Target, large ribosomal subunit protein uL10 from Clostridium acetobutylicum: MVNKNRQLKEQKVAEIKEKMGKTEAMIMVKYQGLNVEEDTELRKALREAGVEYRVYKNSLAVRAINELGYEGIAQYLEGPIAIAMSYDDPTAPARIINDFAKTHKALELVAGYVQGEVFDVNKVKELASVPAKEVLIAKLLGSFKAPLSNFAYLLSAIKDKKEAEEQA

Starting design, a 65-residue minibinder: SDDEEMERELRRNLLIVNIQMKFLKKKRKKGKVSPSFFKKTMKKLKRMEREVKKGLRFLERRKNQ

Predicted structure:
């Protein structure tokens, strides 16, 4: 016999699990210290990019993560945490949050879960550097356009450095 | 430094290649791409991944010398 509070918690966990299961990326942040105006600005930027931004009770979010079998990420849900969720562009929440954090020190990147992989803060920052255009091309073509415009240049430069070392 | 900039760009390229492979796998599971297109394209993407990783290992070795 499940009481009303347990039934509501189970419904909330199921909702969280359904959303998390559909994401391309989840980015976790510490948001305490933002004032109302800053929080509103952040939420507007995320919403305009199609990124869902939610504060869940950590115990419920951890249950959803564990039921999905997402390993290595639940440990980051300590203290007041918000989760930015993207369902199509895995780079958008990282980009928007990282850009916002540059001018708002109260917002801290904590970690990410991106296409099945745990990202630490440094890897989330690297992800934030991927241009939105390149992600759109990757999705639309379904396969492969040429790599980033500098890919061939980078490989050629590496080859030249190797040859220079071998001749020295 | 030039090596540090190259490393950052290689890491960005690696992220994009990995994203492309994951989207391609999803499209294959949904039947949105043919098996032959998937095999051919995944082979190209995996070759690119290997070349980027080789470049990153080379730059890491130079940093330790």
């Amino acid at each position: 016999m499940v009481n009303k509070n347990r039934q509501l918690k189970e419904q909330k966990v199921a909702e969280i699990k359904e959303k998390m299961g559909k994401t391309e990326a989840m980015i976790m942040v510490k948001y305490q210290g933002l004032n109302v105006e800053e929080d509103t600005e952040l939420r507007k930027a995320l919403r305009e990019a199609g990124v869902e931004y939610r504060v869940y009770k950590n115990s419920l979010a951890v249950r959803a993560i564990n039921e999905l079998g997402y390993e290595g990420i639940a440990q980051y849900l300590e203290g007041p945490i918000a989760i930015a969720m993207s369902y199509d562009d895995p780079t958008a929440p990282a980009r928007i949050i990282n850009d916002f954090a540059k001018t708002h020190k109260a917002l801290e990147l904590v970690a990410g879960y991106v296409q099945g992989e745990v990202f630490d803060v440094n890897k989330v920052k690297e992800l934030a550097s991927v241009p939105a255009k390149e992600v759109l091309i990757a999705k639309l073509l379904g396969s492969f356009k040429a790599p980033l415009s500098n890919f061939a240049y980078l490989l050629s430069a590496i080859k030249d450095k190797k040859e220079a070392e071998e001749q020295a | 430094s030039d090596d540090e900039e190259m490393e950052r760009e290689l890491r960005r390229n690696l992220l994009i290649v990995n994203i492309q492979m994951k989207f391609l796998k999803k499209k294959r599971k949904k039947g949105k791409v043919s098996p032959s297109f998937f095999k051919k394209t995944m082979k190209k993407l995996k070759r690119m991944e290997r070349e980027v990783k080789k470049g990153l290992r080379f730059l890491e070795r130079r940093k330790n010398q």

The site is mostly helices and loops. The binder's first helix runs from target Lys161, across Leu154, Phe151, Leu148 and Val130, to Pro90 and Glu24. Its second helix covers target Phe144, Phe151, Leu155 and Ile158, finishing beside the charged Lys161, Lys162 and Glu165. All structures and outcomes here come from computation, not from experiment. Each trial builds on the best design so far, which I'll call the template.

Trial 1 is Q20H+K27F+G55F, and I'd call it a predicted loser for binding the target. In the starting binder, Gln20 rests on target Ala138 and Phe144, Lys27 hydrogen bonds to the backbone of target Lys139, and Gly55 grazes target Ile158. A phenylalanine side chain cannot make that hydrogen bond, which may matter, but the variant has no reliable pose to check this against.

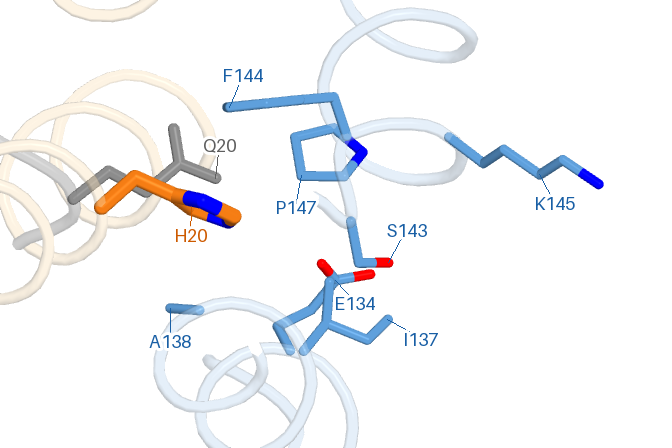
Q20H, with the old side chain in gray, the new in orange, and target residues including Ala138 and Phe144 in blue. Throughout, dashed lines are the polar contacts of just the one model drawn; the text follows the consensus of the predictions, so the two can differ.

Trial 2 makes R12I+V17I+F58Y, which on this prediction would make binding slightly stronger. Binder Ile12 keeps the contact with target Ser129 and adds Leu148, while Ile17 reaches target Pro147, where valine had no lasting partner. Tyr58 preserves the ring's packing, and it adds hydrogen bonds to target Glu165 and the Lys162 backbone. Any of these could supply the small gain. This becomes the template.

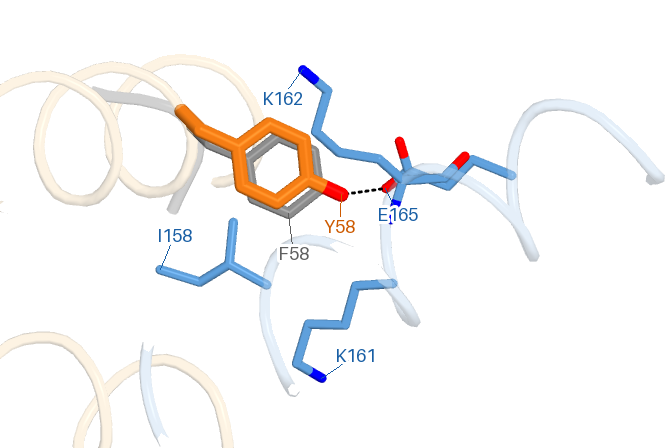
F58Y beside target Ile158, Lys161, Lys162 and Glu165.

Trial 3 puts D3W+Q20Y+Y58R on the binder, and predicted affinity falls far below the template's. Binder Asp3 had a salt bridge with target Lys161, Gln20 touched target Ala138, and Tyr58 lay along target Ile158, Lys161 and Lys162. No dependable pose emerges. My guess is that removing an acid and adding an arginine near those lysines is unfavorable, though a bulky Tyr20 could also hurt.

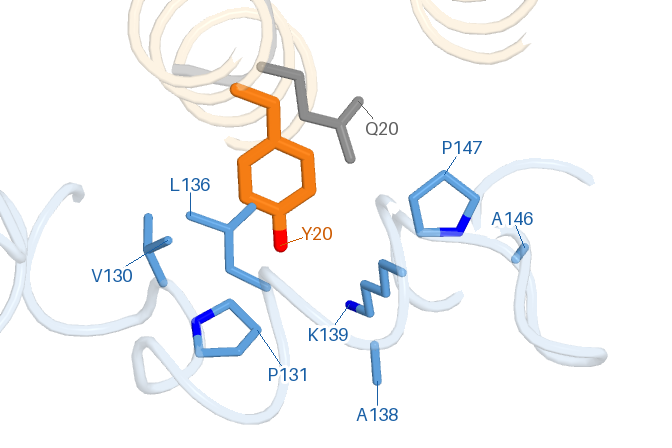
Q20Y among target residues including Leu136, Ala138 and Lys139.

Under E9Q+L15I, trial 4, the modelled affinity moves sharply upward. Binder Gln9 hydrogen bonds to target Asn150 and leans on Leu154, just as glutamate did, but without the charge. Ile15 keeps leucine's contacts with target Phe119, Glu126, Leu127 and Val130 and adds Lys123. Elsewhere, binder Gln20 gains a hydrogen bond to the target's Leu136 backbone. A snugger fit at position 15 is plausible, but the swaps can't be separated. Both enter the template.

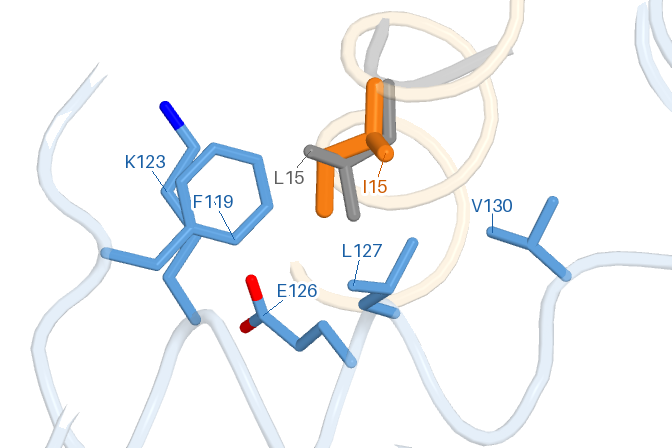
L15I against target Phe119, Lys123, Glu126, Leu127 and Val130.

In trial 5, I15E+F37V is expected to weaken binding greatly. Binder Ile15 occupies that largely nonpolar patch, and Phe37, on the second helix, covers target Leu141. The variant can't be placed with confidence. Burying an acid next to target Glu126 is probably costly, and valine may be too short to replace the ring.

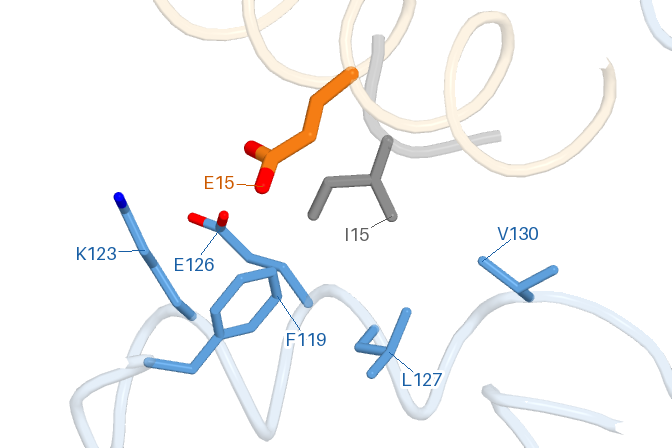
I15E with target Phe119, Lys123, Glu126, Leu127 and Val130.

Trial 6 is I16T+Q20N, and the predicted outcome is a large loss of affinity. Binder Thr16 still meets target Val130 and Leu148 but gives up Leu136 and Pro147. Asn20 touches only target Ala138, losing glutamine's backbone hydrogen bond and its contacts with Leu140 and Phe144. Both swaps shrink the side chain, so I suspect this greasy stretch is left poorly covered.

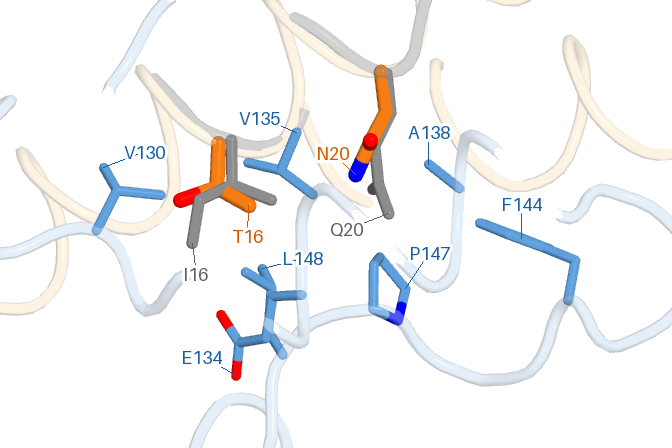
I16T+Q20N near target Val130, Ala138, Phe144, Pro147 and Leu148.

Trial 7 tries L45W+M48I on the second helix, and I'd call it a heavy loser for predicted binding. Binder Trp45 keeps target Phe144 and adds Leu140. Ile48 keeps target Phe151 but trades Phe144 and Ala146 for Leu148. Those contacts hardly explain so large a drop. Binder Gln9 does lose its hydrogen bond to target Asn150, so the new shapes may disturb how the helices sit.

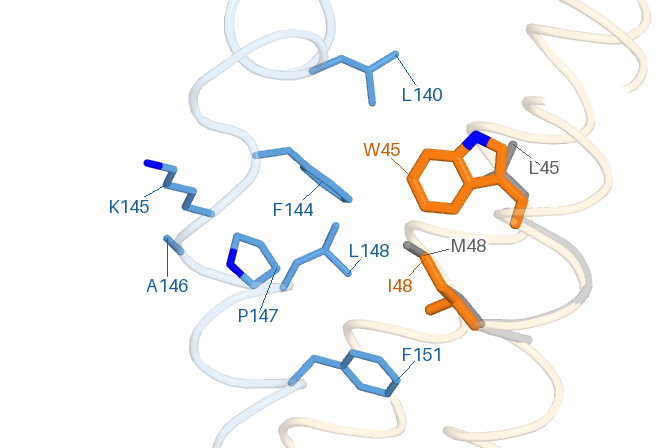
L45W+M48I beside target Leu140, Phe144, Leu148 and Phe151.

Trial 8 brings I19N+F23Y, which by this prediction would make binding much weaker. In the template, Ile19 only brushes the target around Pro90, while Phe23 sits against target Pro90, Lys133, Leu136 and Ile137. Both swaps bring polar groups to a mostly nonpolar surface, where shedding water may go unrewarded. Without a trustworthy pose, that remains an inference.

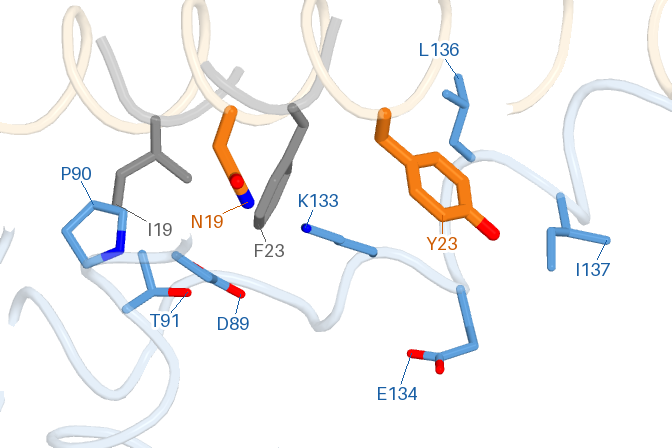
I19N+F23Y near target Pro90, Lys133, Leu136 and Ile137.

Trial 9 places T41F+Y58D on the binder, and computed affinity drops steeply relative to the template. Binder Phe41 packs against target Gly142 and Phe144, where threonine made only glancing contact. Asp58 forms a salt bridge with target Lys162 but loses all of tyrosine's packing and hydrogen bonding. The charge pair may be a poor trade for the ring, although Phe41 could share the blame.

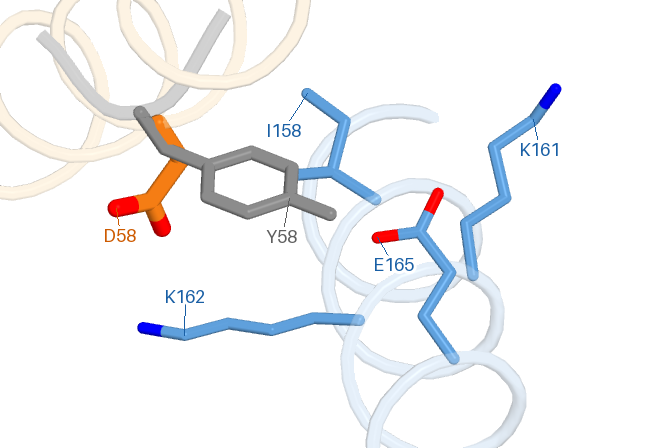
Y58D beside target Ile158, Lys161, Lys162 and Glu165.

Under I19V+L24F, trial 10, predicted affinity moves a long way downward. Binder Ile19 skims target Pro90 and its surroundings, and Leu24 only just reaches target Leu140. Such light contacts don't account for the result, and the variant gives no convincing pose. Lightly touching positions are not necessarily free to change.

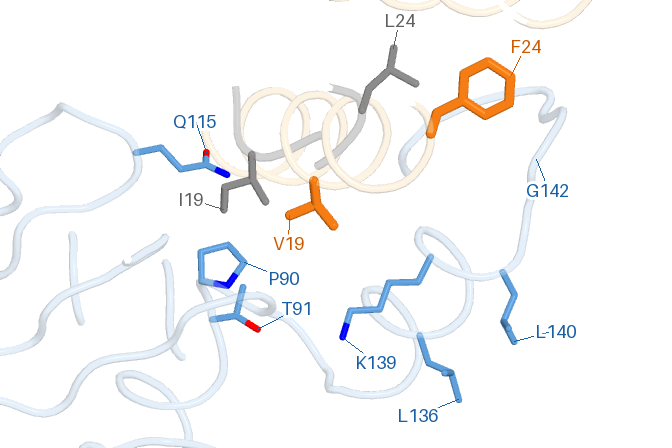
I19V+L24F with target residues including Pro90, Leu136 and Leu140.

In trial 11, I12Y+K27V+V33M is expected to weaken binding severely. The template's Ile12 lies on target Glu126, Lys27 stretches over target Ile137 and Leu141, and the loop residue Val33 grazes that same leucine. No pose is reliable. Tyrosine may crowd its spot, or valine may lack the reach of lysine's long hydrocarbon stem.

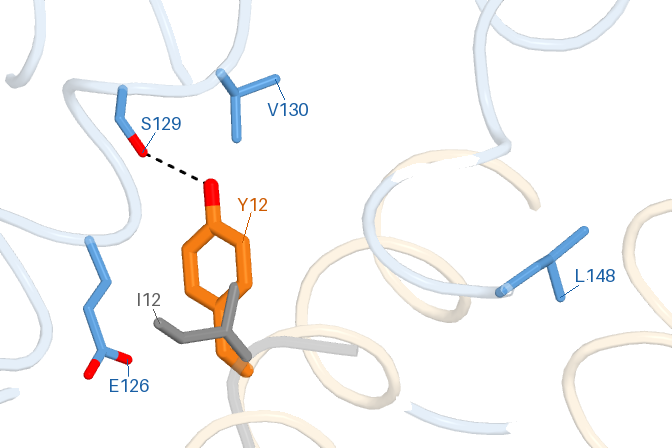
I12Y near target Glu126, Ser129, Val130 and Leu148.

For trial 12, N13A+I19F, the prediction is a major loss of affinity. Binder Asn13 hydrogen bonds to target Asn150 and the Leu148 backbone, whereas Ala13 retains only a contact with Phe151. Phe19 reaches target Asp88, Pro90, Val135 and Lys139, but the binder shifts, and its Arg11 and Ile12 stop packing against target Glu126. Losing a polar anchor or wedging in a ring could each cause that movement.

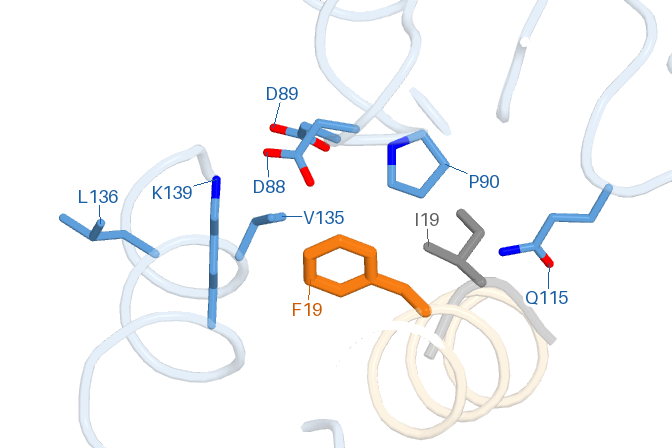
I19F among target residues including Asp88, Pro90, Val135 and Lys139.

Trial 13 is N13W+L45M+R62A, which I'd call a predicted loser by a wide margin. Binder Trp13 touches target Pro147 and Phe151 but makes none of asparagine's hydrogen bonds. Met45 stays on target Phe144, and Ala62 forfeits the salt bridge to target Glu165. The pose shifts here too, which fits the idea that Asn13 helps hold the binder in register, though neither trial isolates it.

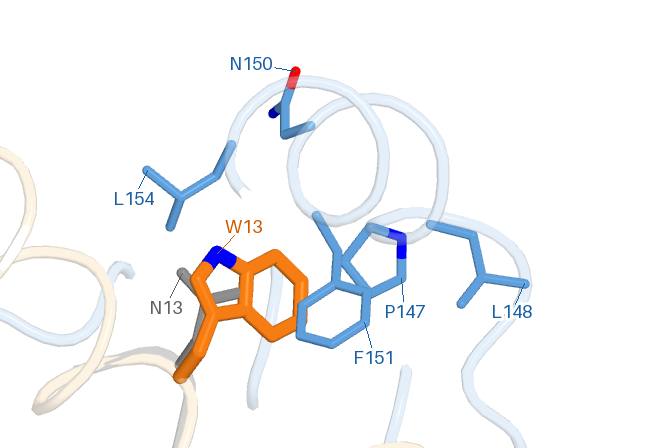
N13W beside target Pro147, Leu148, Asn150, Phe151 and Leu154.

Trial 14 makes M6I+Q20M, which on this prediction would make binding stronger. Binder Ile6 keeps target Leu154 but lets go of Ala157, Ile158 and Lys161. Met20 gives up glutamine's backbone hydrogen bond and lies against target Leu136, Lys139 and Leu140, while binder Thr41 and Lys44 settle onto target Phe144. A flexible, nonpolar chain may suit position 20 better than the rings or short amide tried earlier, but Ile6 could contribute too. Both swaps join the template.

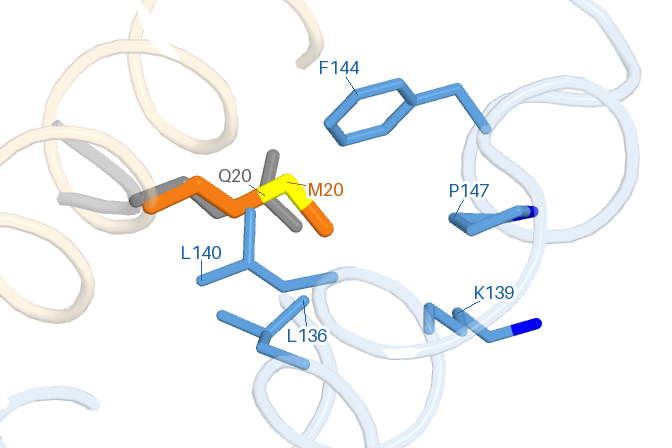
Q20M with target Leu136, Lys139, Leu140, Phe144 and Pro147.

Trial 15 puts F23M+R57E on the binder, and predicted affinity roughly matches the template's. Binder Met23 keeps target Lys133, Leu136 and Ile137 and exchanges Pro90 for Leu140. Position 57, on the second helix, has no lasting target contact with either side chain. One hydrophobic residue seems able to stand in for another at 23, but the template stays as it is.

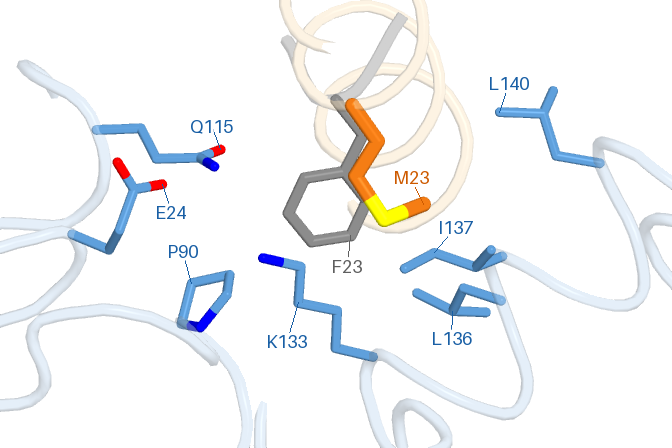
F23M near target Pro90, Lys133, Leu136, Ile137 and Leu140.

Under D3Q+R11H, trial 16, the computed affinity moves downward. Binder Gln3 loses aspartate's salt bridge to target Lys161, and neighboring Asp2 loses its own. His11 still touches target Glu126 but lacks arginine's salt bridge. The binder's hydrogen bonds to target Asn150 also disappear. Poorer charge pairing is a reasonable reading, and neither swap is kept.

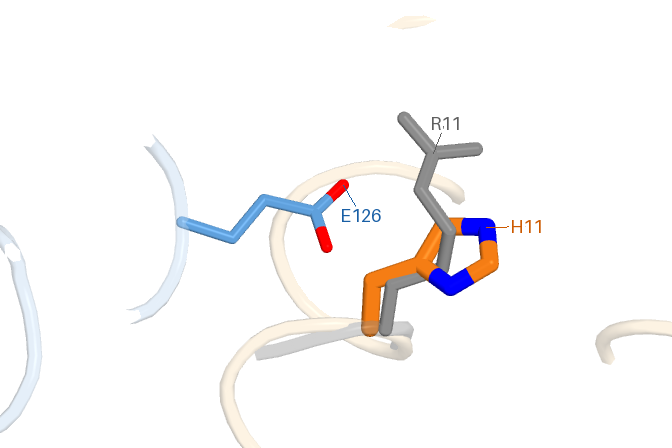
R11H beside target Glu126.

The best design overall comes from trial 14. It carries M6I+E9Q+R12I+L15I+V17I+Q20M+F58Y, has a confidently modelled interface, and is predicted to bind far better than the start.

Final sequence: SDDEEIERQLRINLIIINIMMKFLKKKRKKGKVSPSFFKKTMKKLKRMEREVKKGLRYLERRKNQ

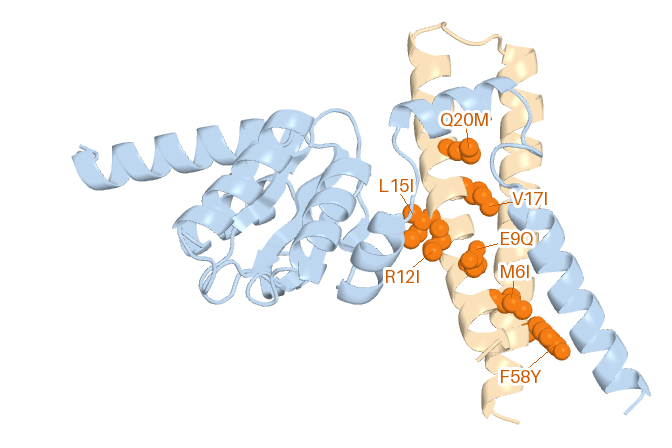
The whole final complex, with the target in pale blue, the binder in pale orange, and side chains that differ from the start as orange spheres.

For this target, the predictions favor a hydrophobic face on the binder's first helix: Ile15 against target Phe119, Leu127 and Val130, Ile16 over target Val130 and Leu148, Met20 on target Leu136 and Leu140, and phenylalanine or methionine at 23. On the second helix they favor keeping Leu45 and Met48 by target Phe144 and Phe151, with Tyr58 offering both a ring and a hydroxyl between target Ile158 and Glu165.

They also favor specific polar partners: binder Gln9 and Asn13 for target Asn150, Asp2 and Asp3 for target Lys161, and Arg11 and Arg62 for target Glu126 and Glu165.

The predictions go against designs with charged or polar replacements at binder positions 15, 16 or 19, a charged residue at 58, or new aromatic bulk at 12, 13, 19, 20, 24 or 45. Since every swap comes with others, these are preferences inferred from combinations, and no single one is established alone.